# Side-chain changes in a minibinder against Alicyclobacillus YlbF

The target was YlbF from Alicyclobacillus, a cell fate regulator of the YheA/YmcA/DUF963 family. The site combined helical surfaces, where exposed hydrophobic side chains lay among charged ones, with a loop near the C-terminus.

Target sequence, possibly a single domain: MNPYDHAHALARAMQAWEPYQRAKRAKEAIERDEPTKQMVLDFYRRQYQLEAKRLRGEEPTQEELETLRRLSEIVQLHQDARAYLEADLELQRLWMDIQRIVAEPLEDVRLWSLDDIMREMGRES

Starting minibinder, 65 residues: MSLEEQFREAYRAVADDEEFKALVITAYQLYRRFGGGSDGEESAAYRAFFRSQLADILEAYRASR

Here is the predicted structure of the unmutated complex.
Amino acid sequence: MNPYDHAHALARAMQAWEPYQRAKRAKEAIERDEPTKQMVLDFYRRQYQLEAKRLRGEEPTQEELETLRRLSEIVQLHQDARAYLEADLELQRLWMDIQRIVAEPLEDVRLWSLDDIMREMGRES
Amino acid sequence: MSLEEQFREAYRAVADDEEFKALVITAYQLYRRFGGGSDGEESAAYRAFFRSQLADILEAYRASR
């Protein structure tokens, strides 16, 4: 069986996987509750913004960290929001593990490394 | 250089392009979540994967210049 047949079989297996089904059900539930949906999206947006801040070389303030902690606690009091956050995290881990497994053999044919690219870009600047 | 520092340098290198900035932020967020960023532990397998991801982003950026 060639890699494309295996990839299609993998996609079907992922759809049958418990975390996928939980995420689908949780998504449907919070989409029927607009305030809860917006709260979950706001939580993700704030996480993204803090990571962007860290990439700029800045540390999150104590106030920013406390705000995120409080929002996380509030979001998790809602049963559907908590279920979605848990299912989404498990689904992200599944996808990360699959990507890591399939990408590993491709490293043997790569012509360059991260260190090589960064060294070259540093010299050009 | 640590992978954390490499993410920061990559972000600076692509700072003029919003699409590449978003790619670096997204990869960094996943790295912190699963690669040992938030709790201080790292695994070699996750680090290798994220190095490969970051290399691909930078090469695509360089090719677009």

In the starting model, binder helix 2 lay against target Y48 to L55 and reached target L89 to M96. Helix 3 ran from target M96 past the R110 loop to M121, while helix 1 touched the target around L55 and M118.

All structures and binding effects described here were predicted computationally, not measured. Each trial was compared with the parent, meaning the best design at that point.

## Trial 1: E9R+V24Y+D56L

In this binder, E9R+V24Y+D56L was predicted to reduce binding. Binder position 9 stayed against target M118 despite the charge reversal, and position 24 still only grazed target L55. On helix 3, L56 remained next to target R110 but could not form the aspartate's salt bridge. That loss was a plausible cause, although no substitution was tested alone. The parent was kept.

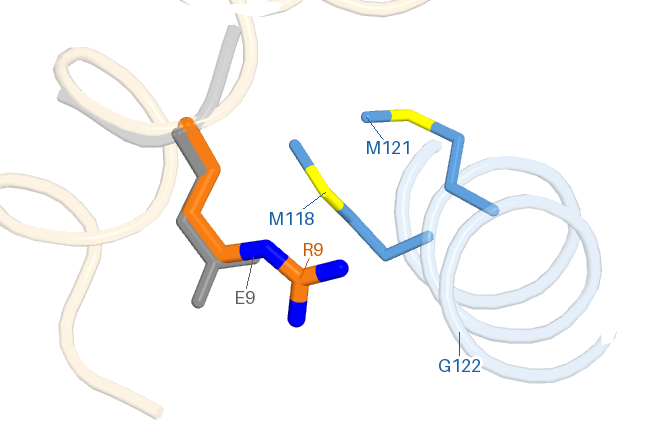
E9R beside target M118, M121 and G122, with the old side chain gray, the new one orange and target residues blue. Dashes in these pictures mark polar contacts in a single prediction; the text goes by what most predictions agree on, which may be fewer bonds.

## Trial 2: R51K

The short version for R51K: likely no change in binding. Lysine, also long and positive, rested against target L114 from helix 3 as arginine had. Binder Y46 lost its nonpolar contact with target M96 at no evident cost. The substitution was not adopted.

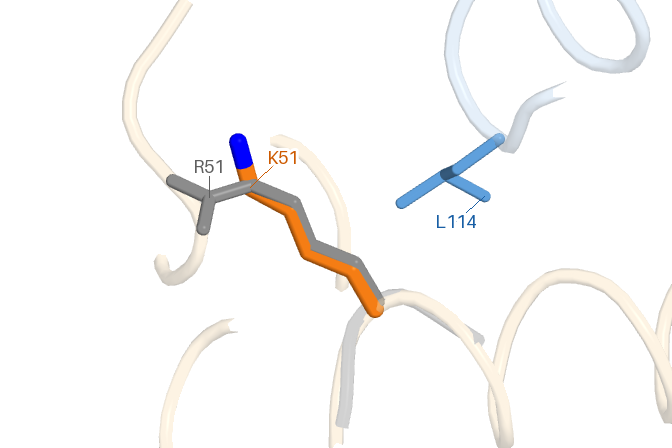
R51K beside target L114.

## Trial 3: I25F+Y46N+F49W

With I25F+Y46N+F49W, recognition of the target was predicted to deteriorate sharply. In the parent, I25 nestled among target Y48, A52 and L55, Y46 touched target M96 and hydrogen-bonded to D97, and F49 covered target M96, Q99, R100 and A103. The variant could not be placed reliably, so its contacts were unknown. Enlarging two well-fitted side chains while removing a ring may have spoiled the fit, but the effects could not be separated. All three were discarded.

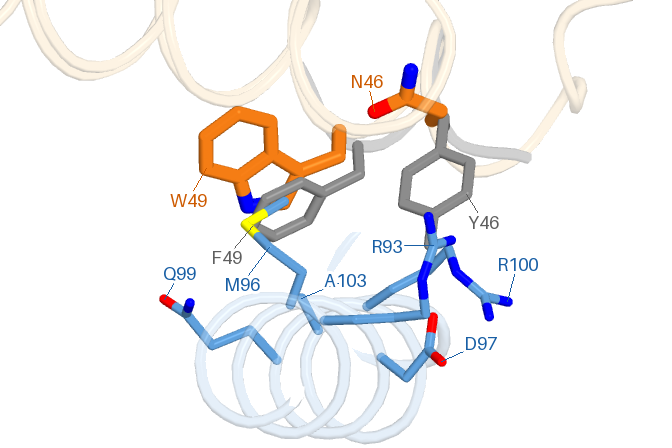
F49W and Y46N, laid onto the parent's pose, with target R93, M96, D97, Q99, R100 and A103.

## Trial 4: E59L

In silico, the E59L variant's affinity was on par with the parent's. The glutamate, late in helix 3, had touched target W112 and I117. Leucine kept only I117, and binder R62 settled against target E120. Either side chain seemed able to supply the nonpolar contact with I117, and the parent stayed.

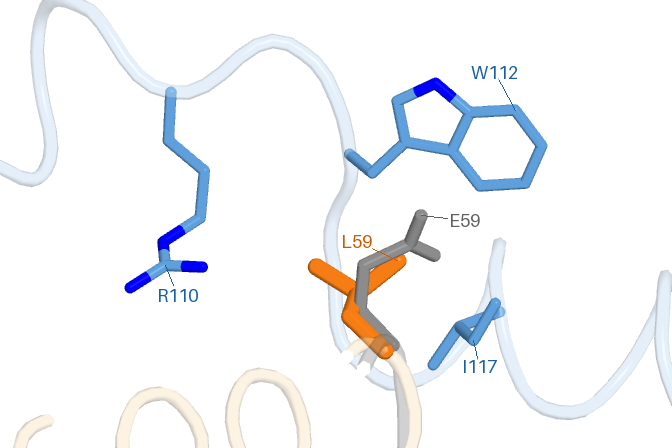
E59L with target R110, W112 and I117.

## Trial 5: Q6M+F34V+A45W

In this binder, Q6M+F34V+A45W did not appreciably alter predicted binding. Binder M6 kept target L114 but lost M118 and the hydrogen bond to D115. On helix 2, F34 had spanned target L89, Q92, R93 and M96, whereas valine reached only M96. On helix 3, W45 spread over target M96, D97 and R100, where alanine had hardly reached R100. Gains may have offset losses, and none of the three was retained.

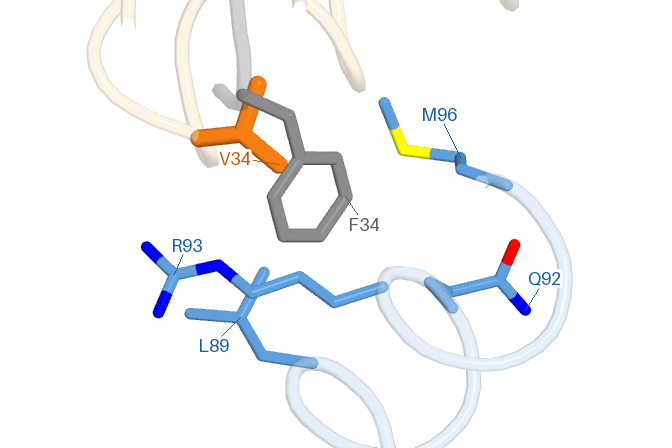
F34V with target L89, Q92, R93 and M96.

## Trial 6: Y11V+F34L+S52D

The short version for Y11V+F34L+S52D: much worse predicted binding. Binder V11 kept target L55 but lost R56, and L34 kept target R93 and M96 but lost L89 and Q92. Binder S52 had hydrogen-bonded to target E107 and R110; aspartate gave up those bonds and put a negative charge beside E107. Repulsion and reduced coverage could both have contributed. The set was dropped.

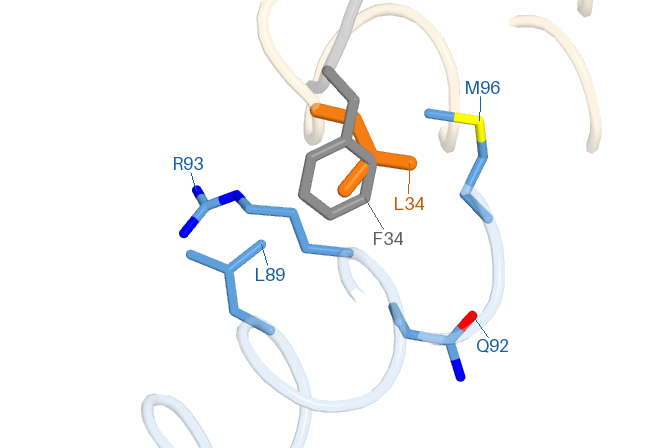
F34L with target L89, Q92, R93 and M96.

## Trial 7: Q6Y

With Q6Y, recognition of the target was expected to continue essentially unaltered. Tyrosine on helix 1 reproduced glutamine's contacts, lying against target L114 and M118 and hydrogen-bonding to D115, as suited a side chain with a polar tip. Binder R51 gained a salt bridge to target D115 without evident benefit. Q6 was retained.

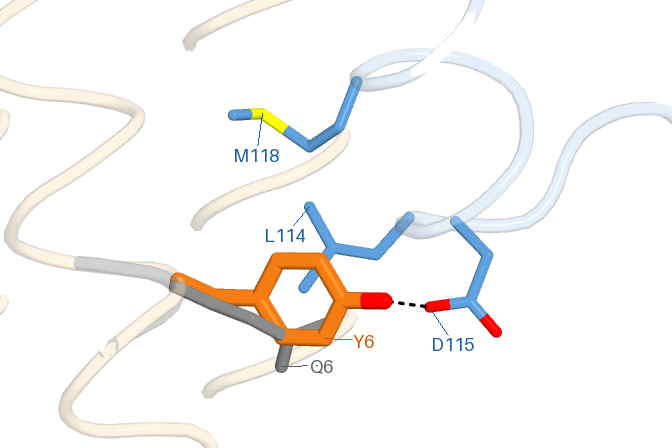
Q6Y with target L114, D115 and M118.

## Trial 8: A55R

In silico, the A55R variant's affinity improved over the parent's. The helix 3 alanine had touched only target L114. Arginine extended along target R110, W112, S113 and L114, formed a salt bridge with E107 and hydrogen-bonded to the W112 backbone. Binder E59 also gained a salt bridge to target R110, while binder S52 lost its hydrogen bond to E107.

Arginine's reach and polar tip apparently suited this loop well enough to outweigh the nearby positive charge of target R110. The variant became the parent.

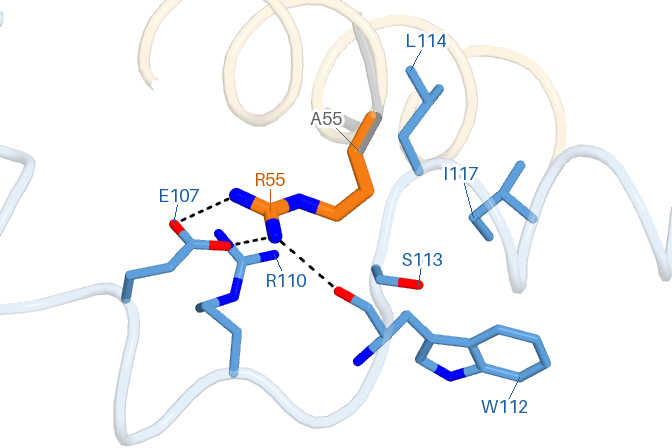
A55R with target E107, R110, W112, S113, L114 and I117.

## Trial 9: R32F

In this binder, R32F left modelled binding about the same. The helix 2 arginine had formed a salt bridge with target E51 while lying against the like-charged R54. Phenylalanine kept only the R54 contact. Losing an attraction and a repulsion together may have evened out, with the ring still supplying surface. The parent was unchanged.

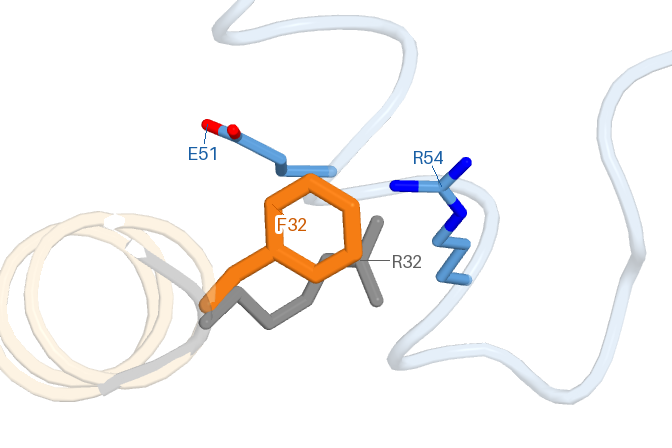
R32F with target E51 and R54.

## Trial 10: S52M

The short version for S52M: no change in binding expected. With R55 in place, binder S52 only brushed target E107. The longer methionine made fuller contact, but a nonpolar side chain probably had little to gain against a glutamate. It was not carried forward.

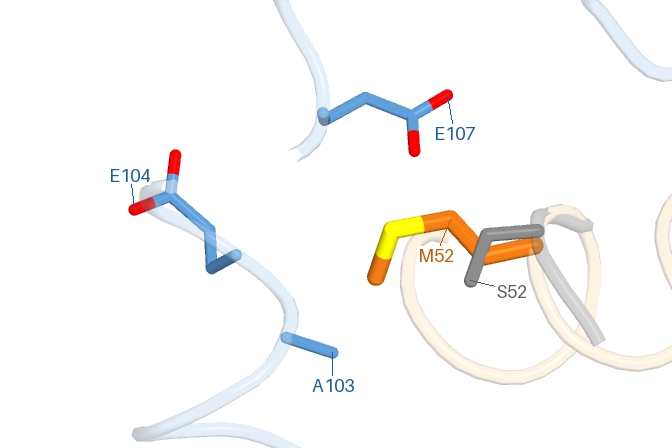
S52M with target A103, E104 and E107.

## Trial 11: Y28F

With Y28F, predicted recognition of the target held steady. Without its hydroxyl, the helix 2 ring still lay on target E51 and L55 but left R54. Binder R8 lost its hydrogen bond to the target R54 backbone, and binder Y46 lost contact with target R100. The ring seemed to matter more than the hydroxyl. Y28 stayed.

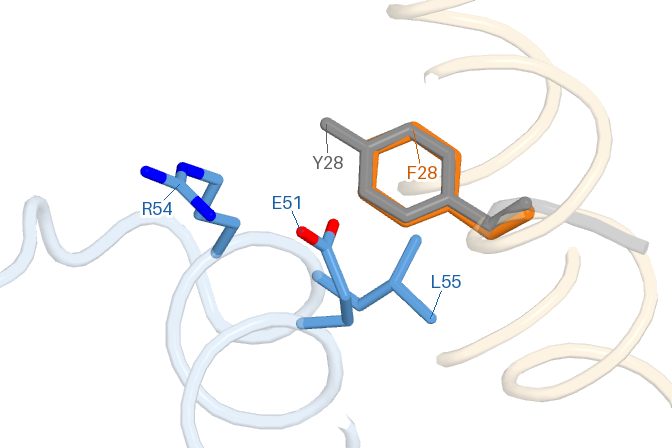
Y28F with target E51, R54 and L55.

## Trial 12: R8S

In silico, the R8S variant's affinity declined relative to the parent's. From helix 1, arginine had hydrogen-bonded to the target R54 backbone and leaned on L55, which the short serine scarcely reached. Contacts of binder Y28 with target R54 and binder Y46 with target M96 also lapsed. Because the backbone bond had vanished harmlessly in trials 5 and 11, reduced cover of target L55 may have contributed. R8 was kept.

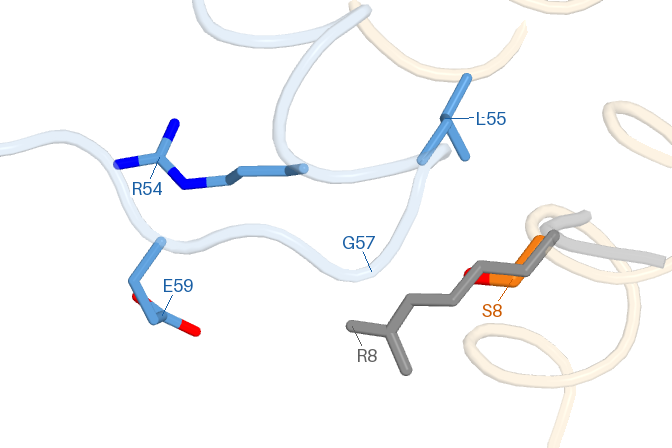
R8S with target R54, L55, G57 and E59.

## Trial 13: G35V+Y46D+F50L

In this binder, G35V+Y46D+F50L boosted predicted binding. On helix 3, D46 gave up tyrosine's contact with target R100 and hydrogen bond to D97, but kept M96 and formed a salt bridge with R93, despite sitting near the negative D97. Binder L50 touched target M96 as phenylalanine had, and binder F49 lost target A103. Binder position 35 made no lasting target contact before or after.

The salt bridge was a plausible source of the gain, but this trial did not isolate it. All three substitutions joined A55R in the new parent.

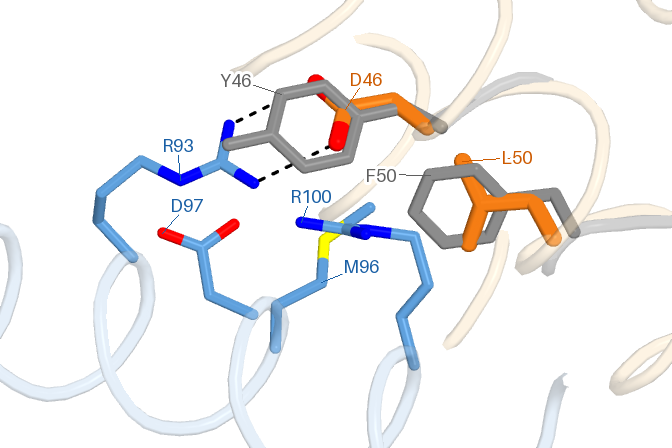
Y46D and F50L with target R93, M96, D97 and R100.

## Trial 14: R33F+A45R+A48R

The short version for R33F+A45R+A48R: similar predicted binding. Binder R33 had touched target L89 and hydrogen-bonded to Q92, whereas phenylalanine met target Q47 instead. Binder R45 kept alanine's contact with target R100 but brought like charges together, and binder R48 only skimmed target E104, where alanine had made no steady contact. The contacts did not explain why this cost so little. The parent was kept.

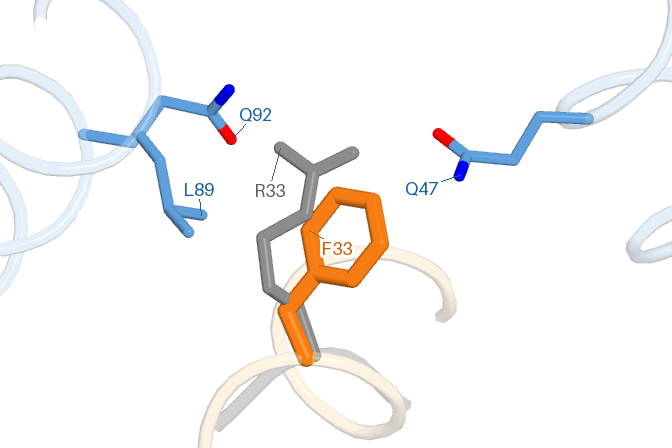
R33F with target Q47, L89 and Q92.

## Trial 15: D46F

With D46F, recognition of the target was predicted to deteriorate. The ring touched target R93, M96, D97 and R100, a broader footprint than aspartate's, but could not form its salt bridge to R93. Binder E42 paired with R93 instead, evidently without making up the difference. Position 46 seemed to benefit more from a well-placed polar interaction than from bulk, so D46 remained.

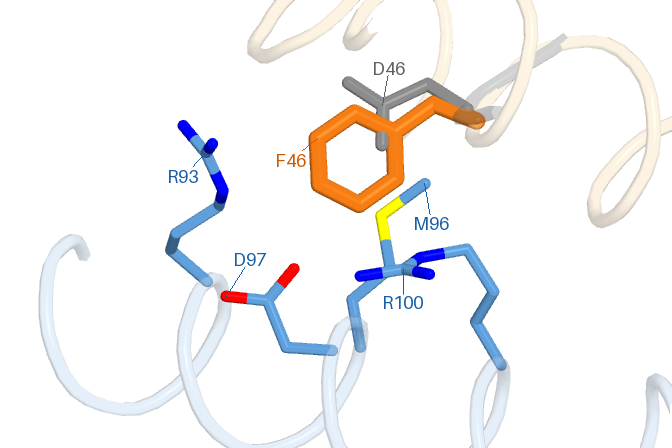
D46F with target R93, M96, D97 and R100.

## Trial 16: Q29M

In silico, the Q29M variant's affinity roughly matched the parent's. Methionine on helix 2 kept glutamine's contacts with target Y48 and E51 and added Q47, while binder L58 picked up target M118. The partly polar surface facing position 29 may have offered methionine little reward. The substitution was not adopted.

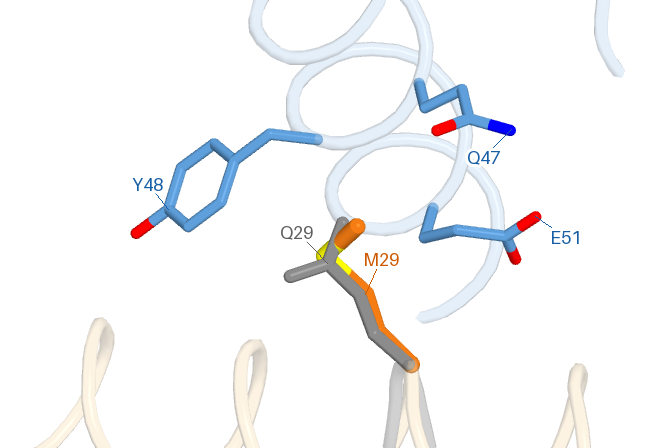
Q29M with target Q47, Y48 and E51.

## Trial 17: A13I+T26L+E59L

In this binder, A13I+T26L+E59L made little difference to computed binding. Binder I13 and L26 turned glancing contacts with target M121 and Y48, respectively, into fuller ones. Binder L59 kept target I117 and exchanged the R110 salt bridge for contact with W112. Binder L58 lost target M121, and R62 switched its salt bridge from target E124 to E120. These trades may have cancelled, and the parent stayed.

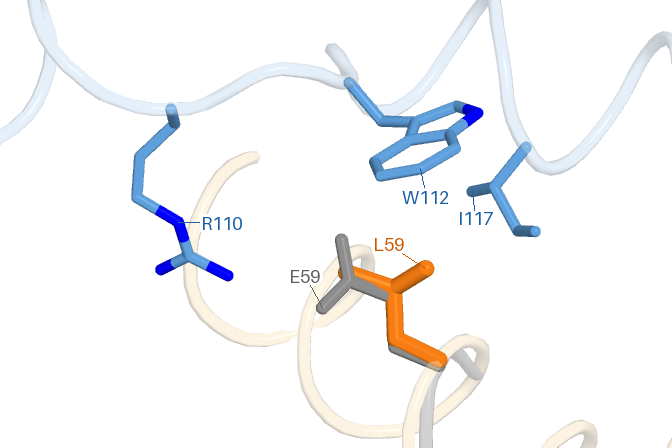
E59L with target R110, W112 and I117.

## Trial 18: R32Q

The short version for R32Q: weaker binding expected. Glutamine lost the salt bridge to target E51 and made only marginal contact with E51 and R54. Binder R8 also lost its bond to the target R54 backbone, while binder E59 gained target W112. Since phenylalanine had been tolerated here in an earlier parent, the position probably needed substantial contact more than charge itself. R32 was retained.

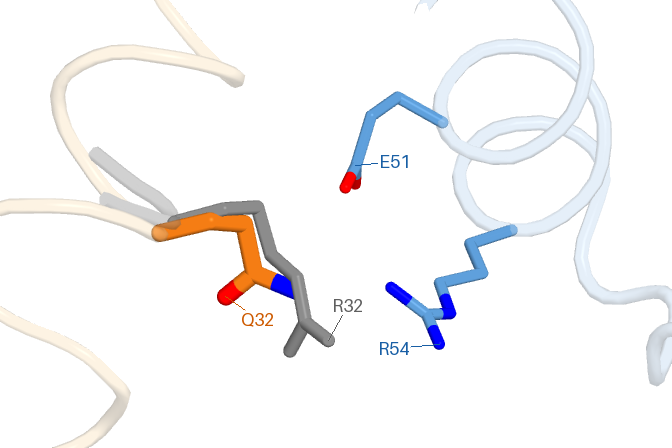
R32Q with target E51 and R54.

## Trial 19: Y11V

With Y11V alone, modelled recognition of the target deteriorated. The helix 1 tyrosine had spanned target L55 and R56, but valine reached only L55. Binder I25 also lost target L55, and binder R8 and Y28 lost their interactions with target R54, suggesting that the ring helped seat the whole patch. This may have accounted for part of the larger decline in trial 6. Y11 was kept.

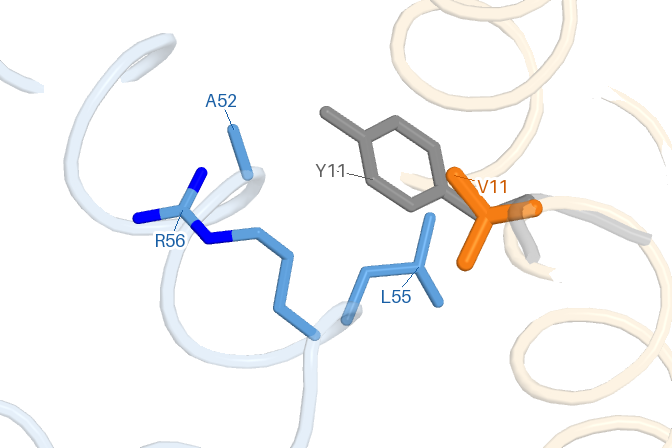
Y11V with target A52, L55 and R56.

## The best design and what the target wanted

The best design came from trial 13 and carried G35V+Y46D+F50L+A55R. Its predicted binding was far better than the starting design's, and its interface was modelled with confidence.

Final sequence: MSLEEQFREAYRAVADDEEFKALVITAYQLYRRFVGGSDGEESAADRAFLRSQLRDILEAYRASR

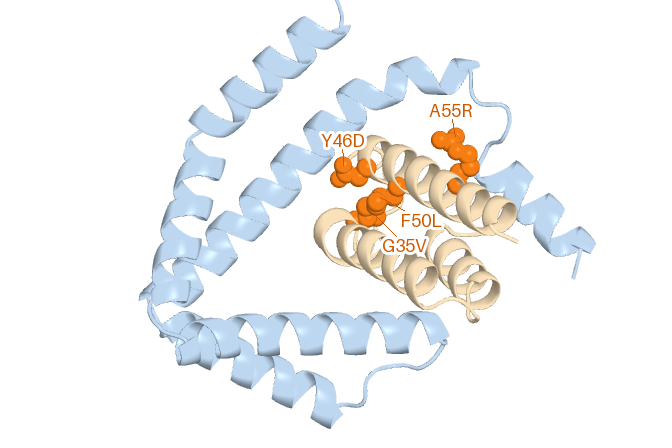
The whole final complex, with the target pale blue, the binder pale orange and side chains that differ from the start as orange spheres.

The predictions favored long or aromatic side chains around target R54 and L55: arginine at binder position 8, tyrosine at 11, either tyrosine or phenylalanine at 28, and arginine or phenylalanine at 32. At the target loop, they favored arginine at binder position 55, reaching target E107 and the W112 backbone. Around target M96, the preferred arrangement had hydrophobic binder residues F34, F49 and L50 alongside D46, which paired with target R93. Binder L54 and L58 covered target L114, I117 and M121 but were never varied.

Binder positions 6, 29, 51 and 59 tolerated the replacements tried, and extra hydrophobic contact alone brought no predicted gain. The predictions argued against short side chains at binder positions 8 and 11, glutamine at 32 and phenylalanine at 46. Less certainly, because these changes came only in combinations, they also argued against enlarging binder I25 and F49, removing the salt bridge from binder D56 to target R110, and placing an acid at binder position 52 beside target E107.